Mutating a minibinder against an archaeal zinc ribbon protein

The starting design was a 68-residue helical minibinder that sat with its second helix against the target, a zinc ribbon domain-containing protein from a Candidatus Bathyarchaeota archaeon. All structures were computed, and each effect on binding was judged from a model's assessment of the interface, not measured.

Target sequence: MPMHCLRCGGQLNPDAKEPLCYYCKSEVAREMISNNPAWALRVALEALSDELNDLKTQIQTLKKDINILYETIKQKV

Starting binder sequence: SSEPERVVARMSGSDGIQFYAMLRRIADSGDPDPFSDAQLASVSPAIREGYALAKKRPREFIEAVLPN

Predicted complex (target, then binder):
């Protein structure tokens, strides 16, 4: 069933991951900053924290992959 | 603090953005219930609870959460 934007009601792309079109998400973010700066700051900090945790996990995975590759190369020698 | 402020304070950042957008549509359209049951089933329980309260007192929520 097609999703519709919660703000404008427009039909969203079939692969949309959230119920807001890009334009409306941007407009809502701007309005929140103007009217509820403490809430907007909390939203931004949560998003940054999530990105940092994801990057940390990716780095840990890469470290493990590099070690596996290193051990594999050593065994072939 | 007011009930609308408490409702918003319990929401995550993503839920808060969605709830704000829903209130904006209610305010701009003049329709206090513009959303289908399917749309409401697709949002988090926190949003559904907030929406149920906002439907009963739309002016109170609009004045507390939205810009002038």
């Amino acid at each position: 069933m097609p999703m519709h934007c919660l703000r404008c009601g427009g039909q969203l792309n079939p692969d949309a991951k959230e119920p807001l079109c890009y334009y409306c998400k941007s407009e809502v973010a701007r309005e929140m900053i103007s009217n509820n700066p403490a809430w907007a700051l909390r939203v931004a900090l949560e998003a940054l924290s999530d990105e940092l945790n994801d990057l940390k996990t990716q780095i840990q995975t890469l470290k493990k992959d590099i070690n596996i590759l290193y051990e594999t190369i050593k065994q072939k020698v | 603090s007011s009930e609308p402020e408490r409702v918003v304070a319990r929401m995550s950042g993503s839920d808060g953005i969605q709830f704000y957008a829903m209130l904006r549509r209610i305010a701009d359209s003049g329709d206090p219930d513009p959303f289908s049951d399917a749309q409401l089933a697709s949002v988090s329980p926190a949003i559904r609870e907030g929406y149920a309260l906002a439907k009963k007192r739309p002016r109170e929520f609009i004045e507390a959460v939205l810009p002038n």

On helix 2, Tyr20 lay against target Val28, Glu31, Met32 and Trp39 and hydrogen-bonded to Glu31, which also formed a salt bridge with binder Arg24. Binder Ile17 touched target Met32. Binder Gln18, Met22 and Phe35 gathered around Leu6 in a target loop, while binder Ala21, Arg24 and Arg25 met the adjacent Arg7. Binder Val8 and Val65 also rested on target Trp39, and the backbones of binder Met11, Gly13 and Val65 hydrogen-bonded to target Arg42, Glu46 and Asn36, respectively. Each step introduced mutations into the best binder so far, called the baseline.

Step 1. Ile17Glu + Tyr20Phe + Arg24Met ranked far worse than the starting design and was dropped. The variant could not be placed reliably, so any explanation rested on the old contacts. The mutations put a charge beside hydrophobic target Met32 and removed both the hydroxyl and the positive charge that had engaged target Glu31. Any of these could have contributed.

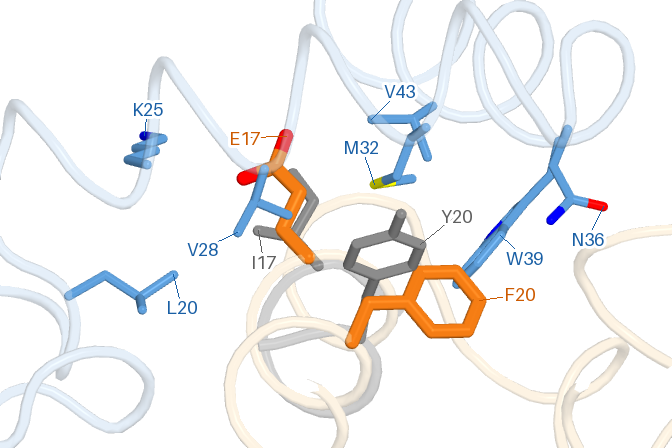
Tyr20Phe and Ile17Glu laid onto the earlier pose near target Val28, Met32 and Trp39, with old side chains gray, new ones orange and target residues blue. In every panel, a dashed line is a polar contact in that particular model; a bond that most other predictions lack is treated as absent in the text.

Step 2. Val8Phe left predicted binding essentially unchanged and was not kept. This helix 1 position rested on target Trp39 with either side chain. A backbone hydrogen bond to target Arg42 appeared, but the variant gained no evident advantage from it or from the larger ring.

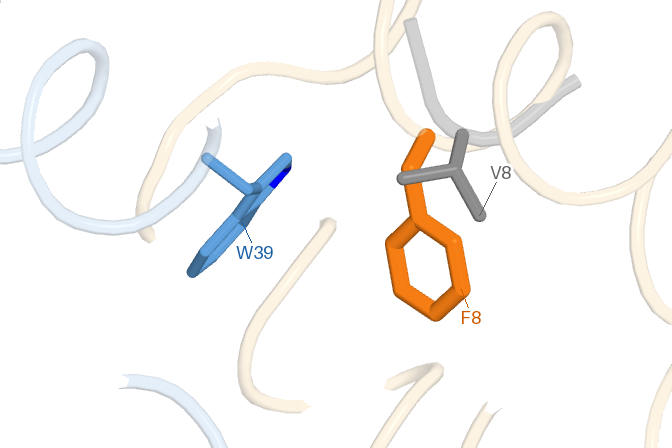
Val8Phe beside target Trp39.

Step 3. Leu66Phe was favored by the calculation and became the baseline. Neither residue, in the loop near the binder's C-terminus, made a consistent target contact, so direct contacts did not explain the gain. In the new baseline, binder Ile17 lay against target Lys25, Val28 and Val43, and binder Ser14 and Tyr20 hydrogen-bonded to target Glu18 and Asn35, respectively.

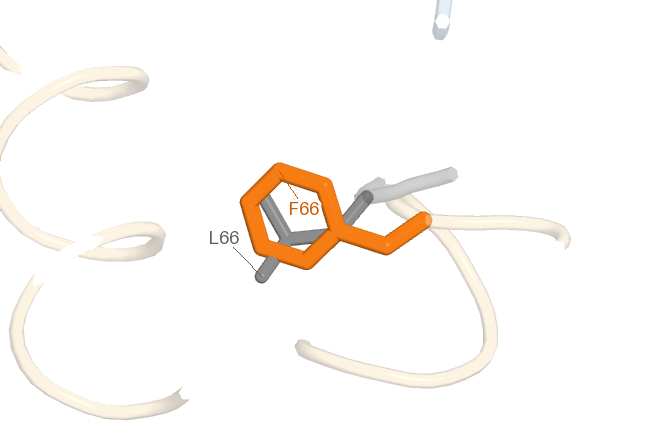
Leu66Phe, with the old binder laid onto the new pose and no target residue near enough to draw.

Step 4. Val8Tyr + Ser14Arg + Phe35Ser scored far below the baseline and was discarded. No trustworthy arrangement of the complex emerged. Serine at 35 probably gave up the aromatic cover on target Leu6, and arginine at 14, although opposite in charge to target Glu18, may have been too long to replace serine's hydrogen bond. Since phenylalanine had been tolerated at 8, a ring there was a less obvious suspect.

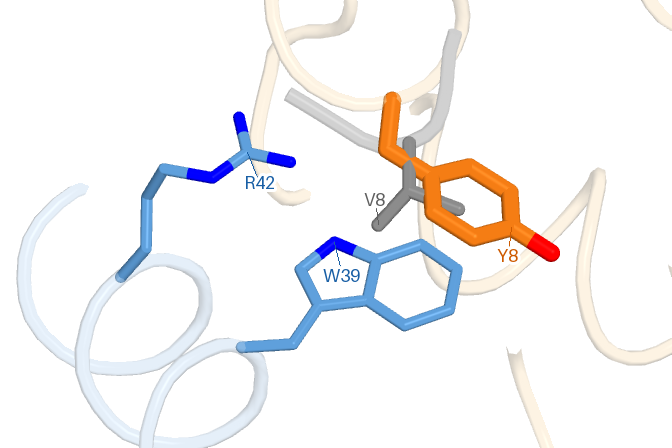
Val8Tyr with target Trp39 and Arg42.

Step 5. With Tyr20Lys + Phe35Val, predicted affinity was much lower, and the baseline stood. The binder's position became uncertain. Lysine was probably a poor substitute for a flat ring spanning target Val28, Glu31, Met32 and Trp39, and valine offered less reach toward target Leu6. The two effects could not be separated.

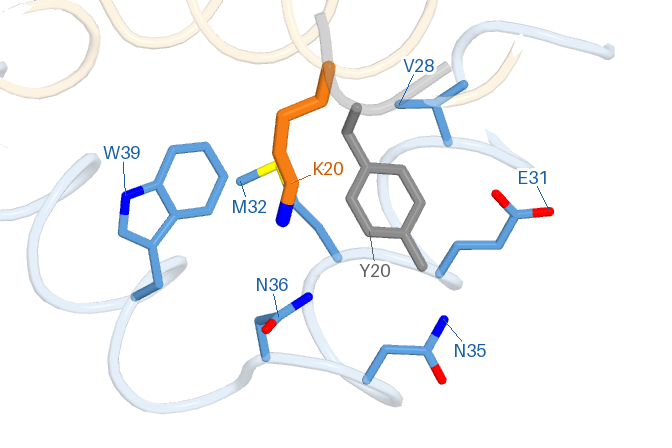
Tyr20Lys among target Val28, Glu31, Met32 and Trp39.

Step 6. Tyr20Phe + Arg57Phe ranked worse and was set aside. Phe20 touched the same hydrophobic patch as tyrosine but could not hydrogen-bond to target Asn35, which binder Phe66 now contacted. Binder loop position 57 had no lasting target contact in either form. The missing hydroxyl was the likelier cause, though an indirect effect from 57 remained possible.

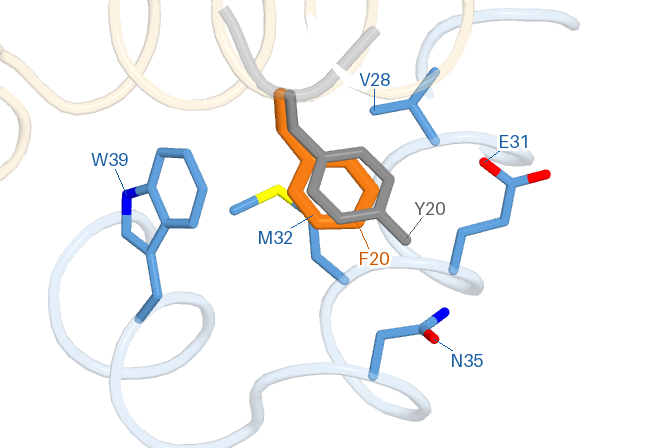
Tyr20Phe with target Val28, Glu31, Met32, Asn35 and Trp39.

Step 7. Ala64Gly was strongly disfavored by the calculation and was not carried forward. In helix 5, alanine had only grazed target Asn36, and glycine made no regular contact. Elsewhere, binder Ser14, Ile17 and Gln18 lost contacts with target Glu18, Val28 and Leu20, respectively, while binder Ala21 and Arg24 picked up target Arg7. Glycine tends to destabilize helices, so a looser helix 5 may have changed how the whole binder sat.

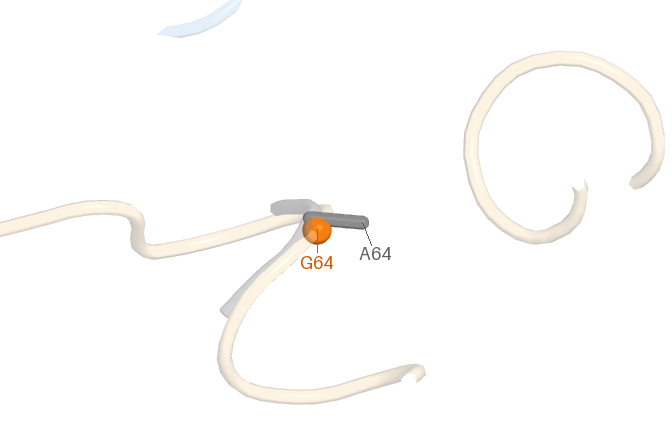
Ala64Gly, with the old binder superimposed on the new pose and no target residue within drawing range.

Step 8. Ile17Leu + Ala21Val improved predicted binding, and both mutations entered the baseline. Leu17 kept the contacts with target Lys25, Val28 and Val43 and added Ala29. Val21 still touched target Val28 and also reached Leu6 and Arg7, while binder Gln39 replaced Met22 against that leucine. Together, the two helix 2 mutations appeared to fill the space between the target's helix and loop more completely.

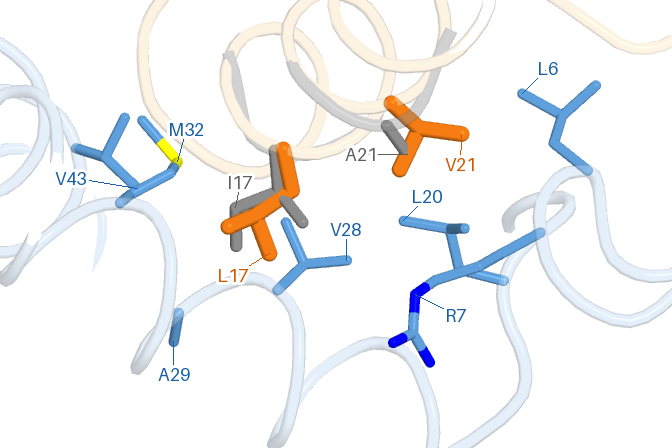
Ile17Leu and Ala21Val facing target Leu6, Arg7, Val28, Ala29 and Val43.

Step 9. Leu17Gln + Arg24Val + Phe66Gln ranked far below the new baseline and was rejected. The model found no dependable placement. Binder Arg24 had only brushed target Glu31 and Asn35, and Phe66 only Asn35, whereas Leu17 had occupied a largely hydrophobic pocket. Burying a polar amide there was a plausible cost, although the variant also gave up the phenylalanine favored in step 3.

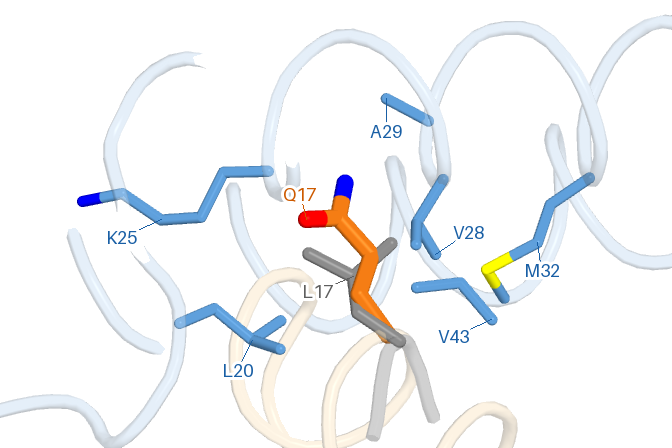
Leu17Gln amid target Lys25, Val28, Ala29, Met32 and Val43.

Step 10. For Gln18His + Ser29Thr + Phe35Tyr, predicted binding was reduced, and none was kept. His18 retained target Leu6, Pro19 and Leu20 and added a hydrogen bond to Glu18. Tyr35 bonded to the backbone of target Leu6, and binder position 29 stayed off the interface. However, binder Ser14 and Arg25 lost their bonds to those same partners, and Leu17 shifted from target Ala29 to Leu20. The new hydrogen bonds seemed to displace existing ones rather than add to them.

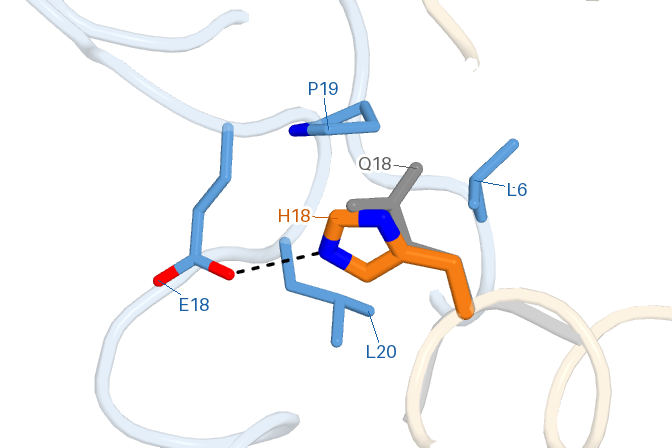
Gln18His next to target Leu6, Glu18, Pro19 and Leu20.

Step 11. Ala9Ser + Leu17Tyr + Ala64Phe scored above the baseline and replaced it. Tyr17 kept leucine's partners and added target Met32. Phe64 lay against target Trp39 and took over from binder Val65 the backbone hydrogen bond to target Asn36, while Ser9 lost alanine's faint contact with target Arg42. Binder Gln18 now bonded to target Glu18, and Tyr20 and Arg24 regained their polar links to target Glu31, although Ser12 and Val21 drew back from target Glu46 and Val28. Fuller aromatic packing was a reasonable explanation, but no single mutation could be credited.

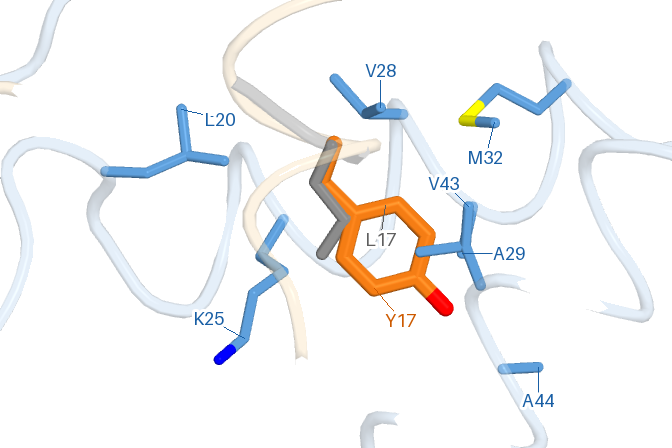
Leu17Tyr among target Lys25, Val28, Ala29, Met32 and Val43.

Step 12. The calculation strongly disfavored Gly16Tyr + Arg25Glu + Val65Tyr, leaving the baseline in place. Where Gly16 in helix 2 had skimmed the surface, tyrosine pressed on target Trp39 and Val43. Binder Phe19 and Tyr20 lost contact with that tryptophan, suggesting that the new ring crowded them out. Glu25 also lacked arginine's hydrogen bonds to the backbone of target Leu6 and Arg7. Tyr65 merely grazed target Asn36, and its neighbor Phe66 left target Asn35.

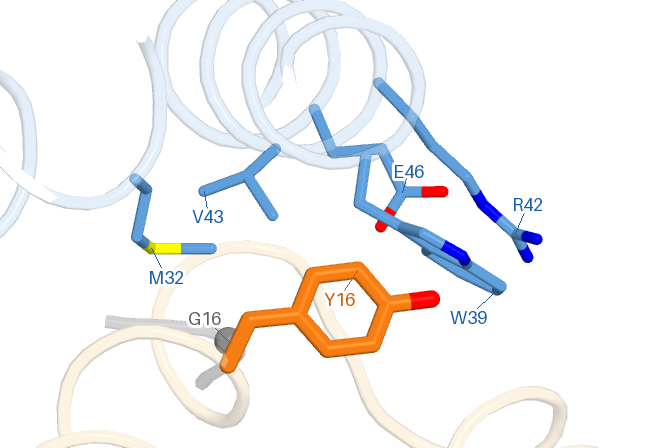
Gly16Tyr opposite target Met32, Trp39 and Val43.

Step 13. Ser12Asp + Gly16Ser + Val43Ile gave lower predicted affinity and was dropped. Ser16 touched target Trp39, but Asp12 lost a light contact with target Glu46, perhaps through charge repulsion. Binder Ile43 no longer brushed target Leu6 and Pro19, and nearby binder Gln39 and Ser42 also let go of those residues. The bond from binder Gln18 to target Glu18 disappeared too, suggesting a looser fit along the target's loops.

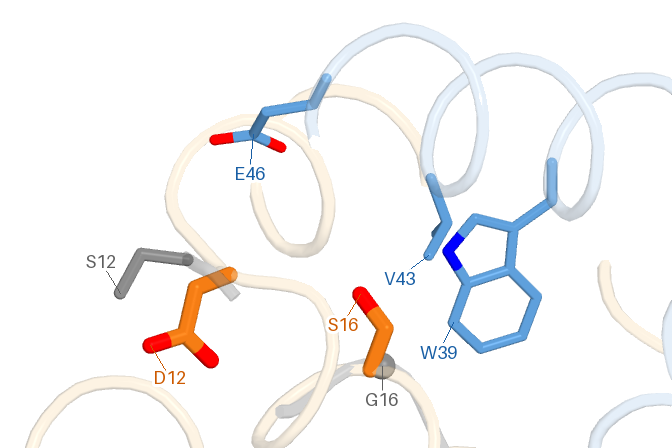
Gly16Ser and Ser12Asp with target Trp39, Val43 and Glu46.

Step 14. Met11Glu + Gly13Ala ranked far worse and was not retained. The complex could not be modelled with confidence. In the baseline, this binder loop approached target Glu46, with Met11 lightly touching it and the Gly13 backbone hydrogen-bonding to it. Glutamate may have repelled that acidic partner, and alanine may have hindered a backbone turn open to glycine.

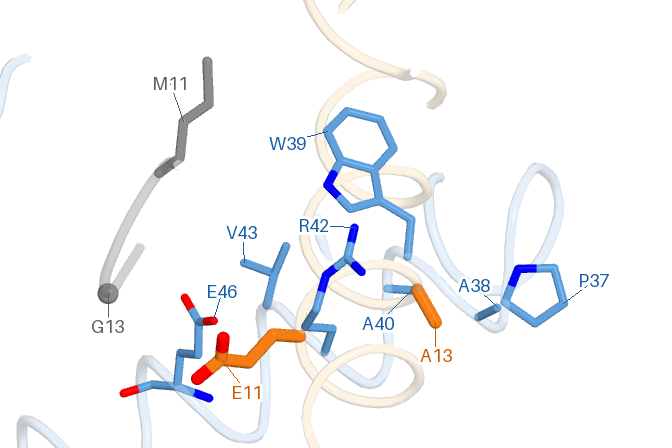
Gly13Ala and Met11Glu laid onto the earlier pose near target Trp39, Arg42 and Glu46.

Step 15. Val8Ile scored below the baseline, so valine stayed. Ile8 still rested on target Trp39 and added a backbone bond to target Arg42. However, binder Phe64 lost both target Trp39 and Asn36, with Val65 moving onto the tryptophan, and binder Gln18 lost its bond to target Glu18. Size alone was an unlikely cause, because phenylalanine at 8 had been neutral. That comparison predated Phe64, which may have left less room around the tryptophan.

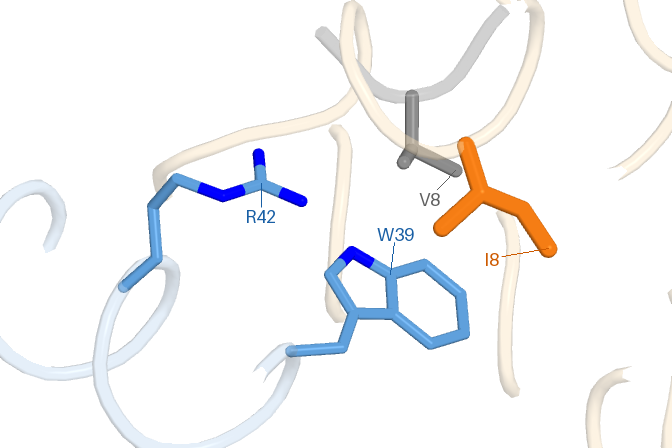
Val8Ile beside target Trp39 and Arg42.

Step 16. Gly16Glu + Leu23Phe sharply reduced predicted binding and was discarded. No reliable pose was available to inspect. Both helix 2 positions had lightly touched target Trp39, and Gly16 had also skimmed target Met32 and Val43. A carboxylate probably suited that tight, nonpolar space poorly, and the ring at 23 may have added crowding.

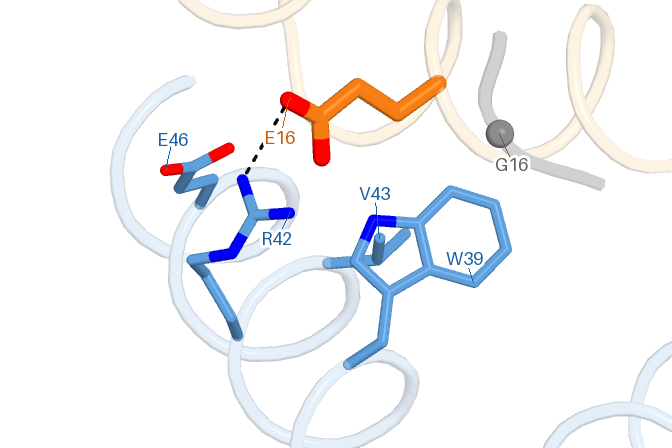
Gly16Glu facing target Trp39, Arg42, Val43 and Glu46.

The best design was the baseline from step 11, carrying Ala9Ser + Ile17Tyr + Ala21Val + Ala64Phe + Leu66Phe relative to the start. It ranked far better than the starting design, and its interface was predicted with confidence.

Final binder sequence: SSEPERVVSRMSGSDGYQFYVMLRRIADSGDPDPFSDAQLASVSPAIREGYALAKKRPREFIEFVFPN

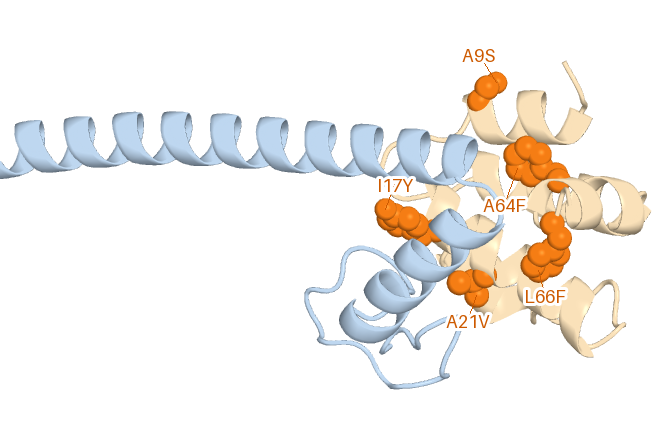
The whole final complex, with the target pale blue, the binder pale orange and side chains that differ from the start as orange spheres.

Against this target, the predictions favored a helix that covered the hydrophobic surface formed by target Val28, Ala29, Met32, Trp39 and Val43. On the binder, that meant a large hydrophobic or aromatic residue at 17, valine at 21, and tyrosine at 20, whose hydroxyl reached target Glu31 and Asn35. Binder Val8, Phe19 and Phe64 completed the packing around target Trp39, and Phe35 covered target Leu6. Leu66Phe was the only mutation shown to help on its own. The favored design also had a polar rim, linking the binder's Gly13 backbone to target Glu46, Ser14 and Gln18 to target Glu18, Arg24 to target Glu31, and Arg25 to the backbone of target Leu6 and Arg7.

Among binder residues to avoid, glycine at 64 and isoleucine at 8 alongside Phe64 were each disfavored as single mutations. The other warnings came from combinations and were less certain: glutamate or glutamine at 17, replacing Tyr20 or Phe35, adding side chains at Gly13 or Gly16, and placing acids near target Glu46 or at binder position 25. Overall, the predictions favored added hydrophobic packing that left the surrounding polar contacts in place.